# Tuning a minibinder against a TIGR04076 family protein

The target is a TIGR04076 family protein from a Candidatus Bipolaricaulota bacterium.

Target sequence: MSKYRITVVKRHSFQDLVDEYVPDHLHPSWGPCGKFTDGQVFDYKGTPPEGFCSRAFASIWGDLSVVMCKGNAGWINKPGTMITCCNDGLTPVVFKLERIEEESS

Starting binder: SSKAKAVMKEIISIVAKKGGKLSEREFIVTAKELVKKHMGKSPSQLSKKDLEELLDAFVDEGSKYNEKNPNPRNYEIMKASGLILYQIMLLAQ

The two are predicted to dock like this:
Amino acid sequence: MSKYRITVVKRHSFQDLVDEYVPDHLHPSWGPCGKFTDGQVFDYKGTPPEGFCSRAFASIWGDLSVVMCKGNAGWINKPGTMITCCNDGLTPVVFKLERIEEESS
Amino acid sequence: SSKAKAVMKEIISIVAKKGGKLSEREFIVTAKELVKKHMGKSPSQLSKKDLEELLDAFVDEGSKYNEKNPNPRNYEIMKASGLILYQIMLLAQ
């Protein structure tokens, strides 16, 4: 049986865009997403993991579904792995999606 | 279930014919039509168990498709097929 793992690999801020488009009074608190921690790991078991941001989960579902179906991205150098992100254009969270084989063959 | 597998198998077939390129309206229409055709329900009538069976069927049928059809378009085909399943899940809420 396969397991599916979601790892937070980077919480980013496009500071130039934040500086230009976020209202000045919000700047002191506007940084990388606080809903996740770097390196945080989630196991996907058929429902969105507890505590996973719903916008982020909706953003990554398509790529996760390919990983679940043993699909591989030809532009990623590791079979069964995909790199994608949530849809926040200012402070995105970047995720690694992995298909993990539980049983040795 | 056989009904859930029929839904997902036909979704993958339709998406494959279009090379993974469907509009948002086509996603919605395909979701509604195939659930009705094979399960006799609108998506809003699907139980939690029905949705679990559809997901299991998608993983099974999608994996079979990828193994039998080594094609560079398979990523897009499976992604679009998965997005149609997601649309079914949204409509079932």

All structures and binding changes here come from a model's prediction of each variant's interface, not from measurement.

## 1. F58Q

Swapping F58 for glutamine in the binder's third helix is computed to be unfavorable. The ring lies against target S65 and C69, whereas glutamine only hydrogen-bonds to S65. That bond probably cannot replace nonpolar cover over the cysteine.

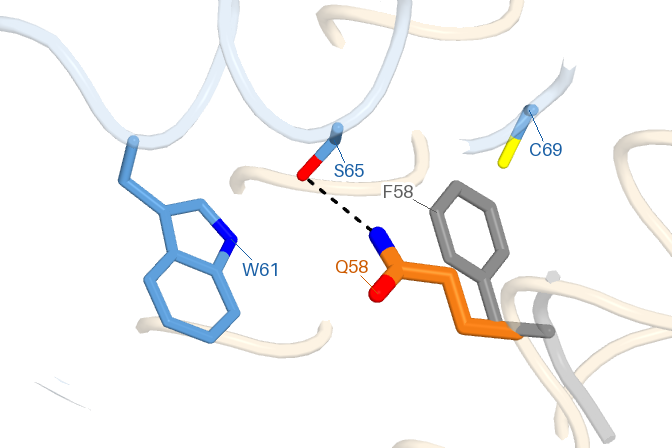
F58Q beside target W61, S65 and C69, with the old side chain gray, the new one orange and target residues blue. These views use one predicted model apiece and draw its polar contacts as dashes; some don't hold up in repeat predictions, and the text doesn't count them.

## 2. N66S

N66S, also in helix 3, ranks higher and is carried forward. Serine keeps asparagine's hydrogen bond to the backbone of target C69. The shorter side chain may make that bond more comfortably, though the contacts show no clear gain.

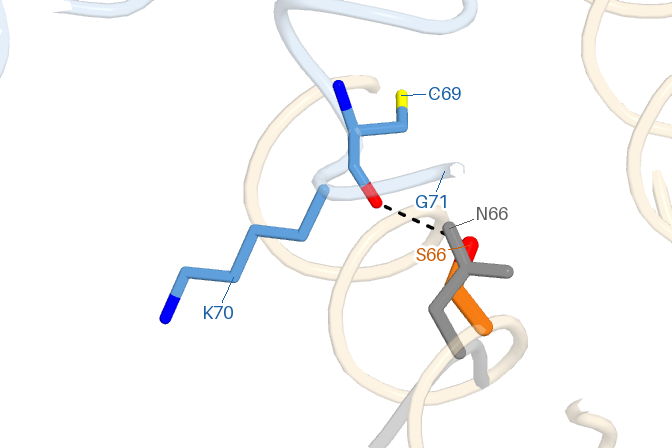
N66S with target C69, K70 and G71.

## 3. K79F

The helix 4 mutant K79F is expected to be a weaker binder than the best design so far. Phenylalanine lies across target G62, D63 and V66 but gives up lysine's salt bridge to D63. The carboxylate presumably prefers a positive partner to a ring.

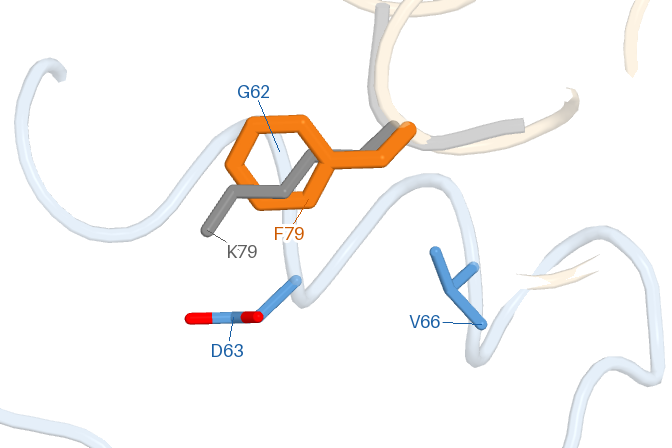
K79F near target G62, D63 and V66.

## 4. G82N

G82N is far less likely to bind, by the model. This helix 4 glycine hydrogen-bonds through its backbone to target W61, an approach that may leave little room for a side chain. The mutant has no reliable predicted placement, so crowding is only an inference.

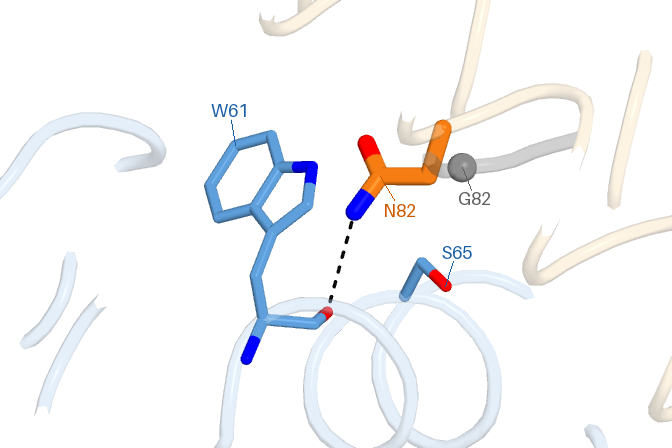
G82N alongside target W61 and S65.

## 5. K79Q

K79Q ranks lower than the best design so far. Glutamine still rests on target G62, but a neutral hydrogen bond to D63 replaces the salt bridge. Together with K79F, this suggests that the charge itself matters.

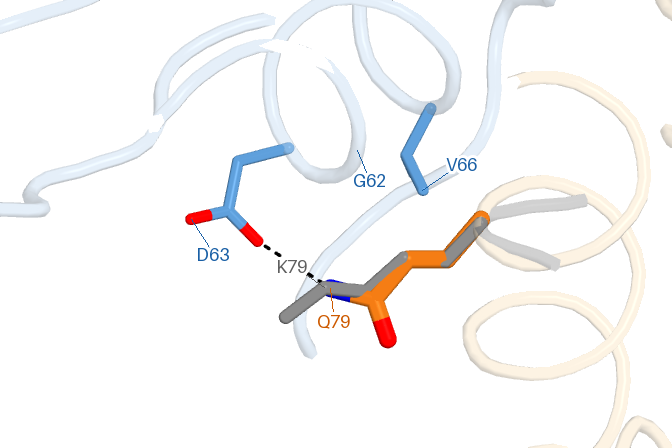
K79Q with target G62, D63 and V66.

## 6. L55I, V59A and L83T

Combining L55I and V59A in helix 3 with L83T in helix 4 is computed to be strongly unfavorable. I55 keeps target G46 but loses W61, A59 no longer sits firmly on target M68, and T83 leaves target G62. Thinner nonpolar packing is a plausible cause, though no single swap can be blamed.

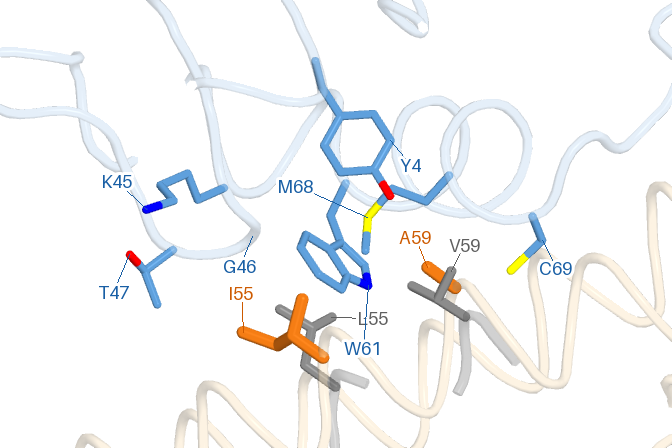
L55I and V59A near target Y4, G46, W61, M68 and C69.

## 7. F58I

With F58I, the model expects a weaker binder. Isoleucine loses target S65 and only grazes C69. Being hydrophobic is apparently not enough: a side chain that branches so near the backbone may reach the cysteine poorly.

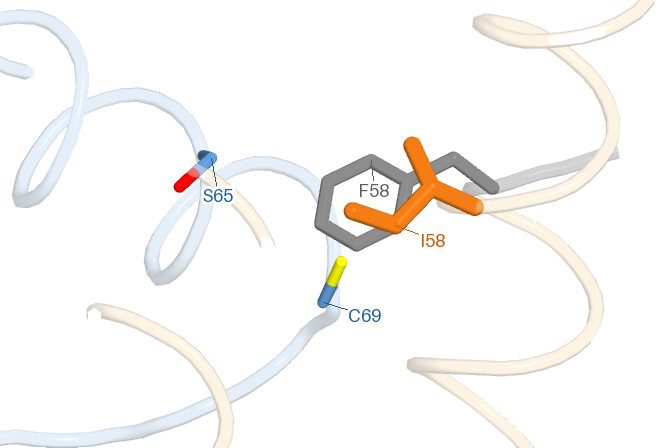
F58I opposite target S65 and C69.

## 8. L83Q

L83Q is computed to be favorable and joins N66S in the best design so far. Leucine rests on target G62, while glutamine only brushes it and W61. The new contacts are elsewhere: binder P70 makes a backbone hydrogen bond to target N72, binder P72 meets target G74, and binder K79 reaches target V66. A small shift in seating may explain the gain.

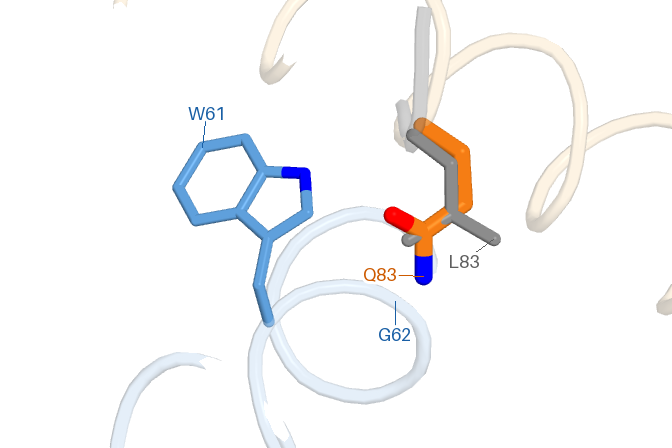
L83Q next to target W61 and G62.

## 9. G62A

The binder swap G62A, in helix 3, ranks far lower. The new methyl presses on target C69, which glycine only skims. Meanwhile binder M78 leaves C69 for target G71, binder S63 loses target K70, and binder P70 loses its bond to target N72. The methyl seems to act as a wedge.

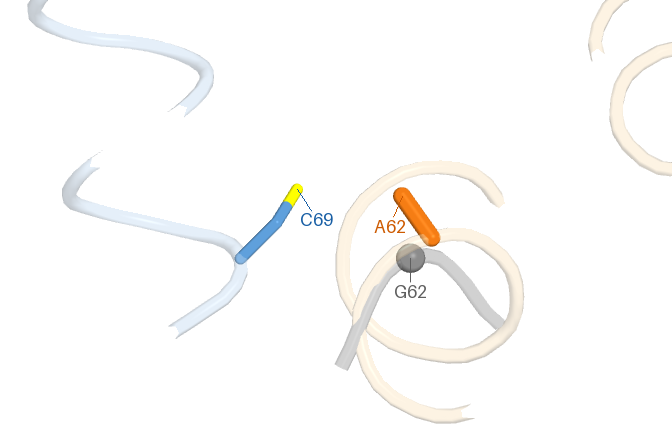
Binder G62A facing target C69.

## 10. L55F, K79Y and Q83E

The mutant with L55F, K79Y and Q83E is less likely to bind, by the model. F55 extends beyond target G46 to Y44, W61 and M68, and E83 stays peripheral. Y79 gives up the salt bridge to target D63. That loss fits the earlier swaps at 79, but the three effects cannot be separated.

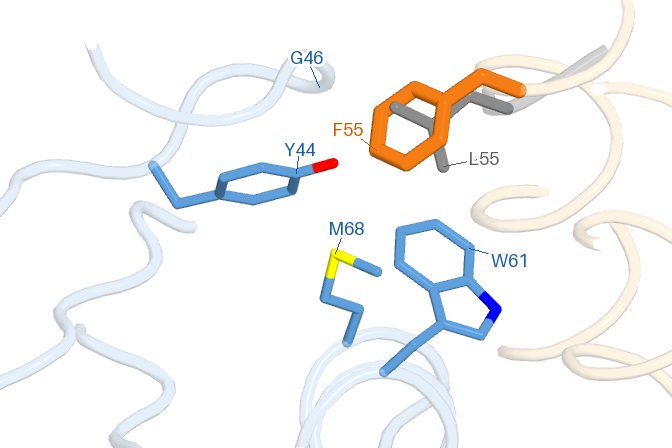
L55F among target Y44, G46, W61 and M68.

## 11. M78E

M78E, in helix 4, is computed to be unfavorable. Methionine covers target V66 and C69; glutamate keeps V66 but turns toward G71 and hydrogen-bonds to N72. The salt bridge from binder E67 to target K70 also disappears. The new bonds probably do not repay that loss and the cost of a charge on a nonpolar patch.

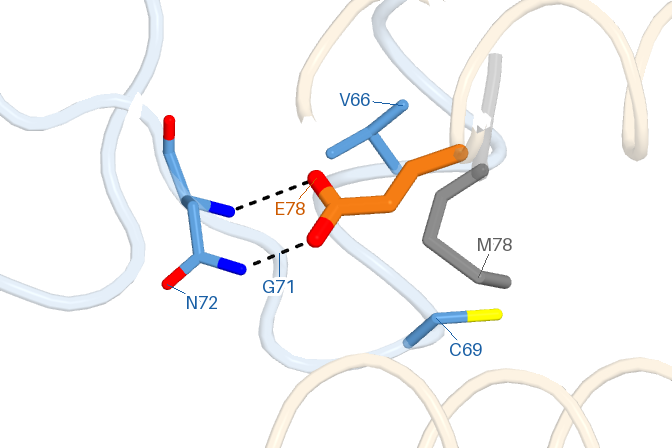
M78E with target V66, C69, G71 and N72.

## 12. L34I, V59P and Y86F

Together, L34I, V59P and Y86F rank lower. Position 34, in helix 2, has no lasting target contact either way. P59 rests on target M68, and F86 keeps tyrosine's contacts with target A58 and W61. Binder P70 and P72, however, lose target N72 and G74. Proline might distort helix 3, but its effect is not isolated.

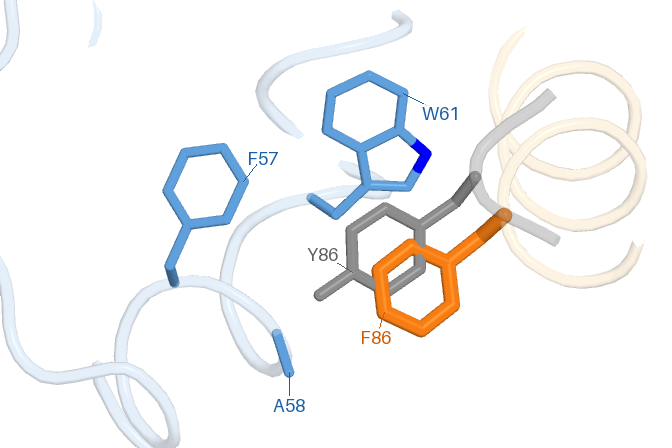
Y86F beside target F57, A58 and W61.

## 13. Y86I

Y86I is expected to be a much weaker binder. Tyrosine lies against target A58 and W61 from helix 4, and with isoleucine the model finds no dependable arrangement of the complex. Since phenylalanine retains those contacts, a broad, flat ring is probably what this spot needs.

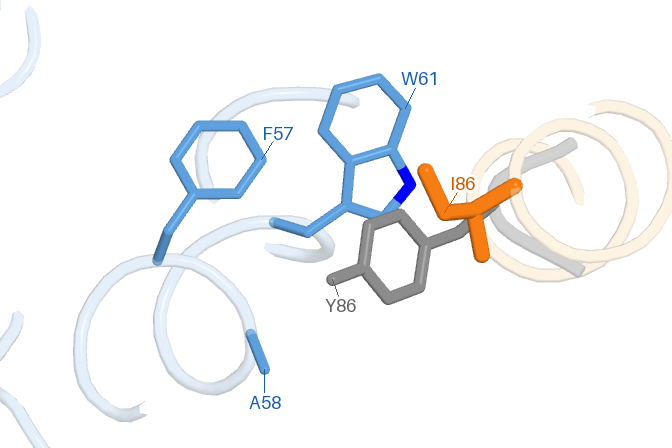
Y86I near target F57, A58 and W61.

## 14. F58L, N71D and P72T

By the model, F58L, N71D and P72T together make binding more likely, and all three are kept. L58 loses target S65 but holds C69, unlike glutamine or isoleucine. In the binder's loop, D71 grazes target N72 as asparagine does. T72, starting helix 4, keeps target N72 and drops G74.

Binder N74 now nestles against target G71 and N72 and hydrogen-bonds to the latter's backbone. A better fit between the loops may be the reason, with no swap individually credited.

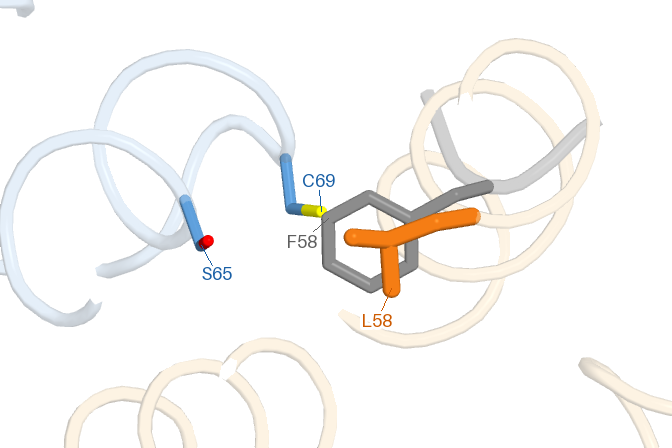
F58L with target S65 and C69.

## 15. P70A

The binder loop swap P70A ranks below the best design so far. The backbone bond to target N72 goes, as do binder T72's contact there and binder N74's hydrogen bond. Proline's rigidity likely holds this stretch in a useful shape.

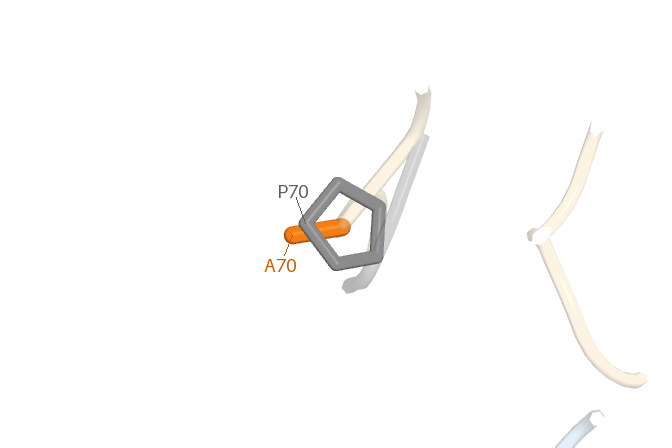
P70A, with no target residue close enough to be drawn.

## 16. T72S

Trimming the binder with T72S is computed to be unfavorable. Threonine touches target N72, while serine makes no lasting contact. Proline also reaches that residue, so a little nonpolar bulk seems useful here.

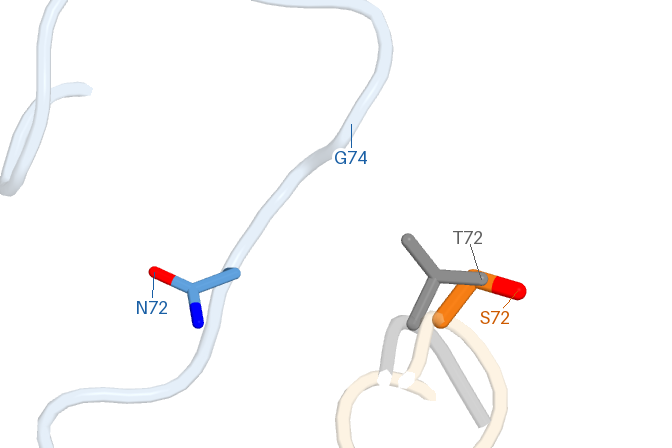
T72S near target N72 and G74.

## 17. Y75I

Y75I, in helix 4, is expected to be a far weaker binder. Tyrosine hydrogen-bonds to target D63 while fitting among V66, N72, A73, W75 and M82. Isoleucine keeps much of that packing and adds G71, but loses D63 and M82, and binder P70 and T72 let go of target N72. Both the ring's reach and its hydroxyl probably contribute.

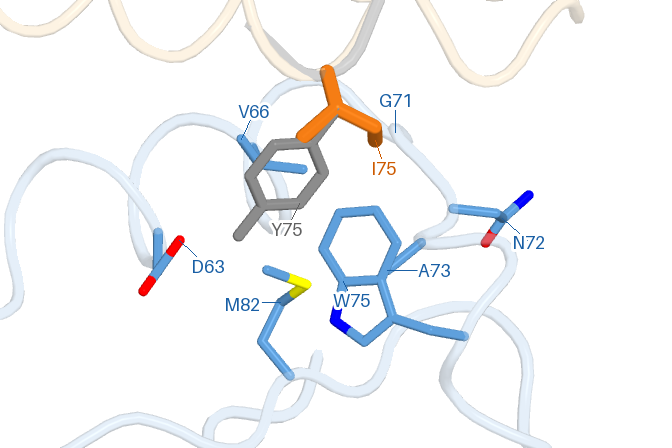
Y75I among target D63, V66, G71, N72, A73, W75 and M82.

## What this target wants

The best design overall is mutant 14, carrying F58L, N66S, N71D, P72T and L83Q. It ranks far higher than the start, and its predicted interface is confident.

Final binder: SSKAKAVMKEIISIVAKKGGKLSEREFIVTAKELVKKHMGKSPSQLSKKDLEELLDALVDEGSKYSEKNPDTRNYEIMKASGQILYQIMLLAQ

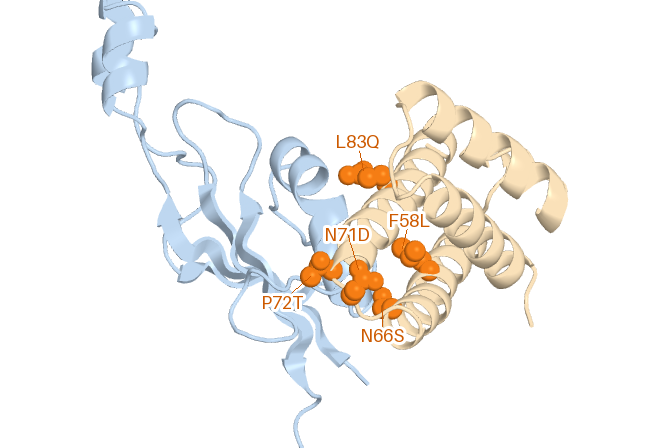
The final complex, with the target pale blue, the binder pale orange and side chains that differ from the start as orange spheres.

The predictions favor an interface carried by binder helices 3 and 4. Y75 and Y86 supply aromatic rings, the first hydrogen-bonding to target D63 and the second lying on target A58 and W61. K79 gives target D63 a positive partner, and E67 pairs with target K70. Binder positions 62 and 82 favor glycine where the helices approach target C69 and W61.

Nonpolar cover comes from binder L55 on target W61, V59 on target M68, and L58 and M78 on target C69. Serine suits binder position 66, and glutamine the peripheral position 83. Binder P70, T72 and N74 engage the target's loop around N72.

The model disfavors filling the glycine positions, replacing the tyrosines with isoleucine, removing the charge at 79, putting glutamine at 58 or glutamate at 78, and trimming P70 or T72. An added local contact is a poor guide when contacts elsewhere are lost with it.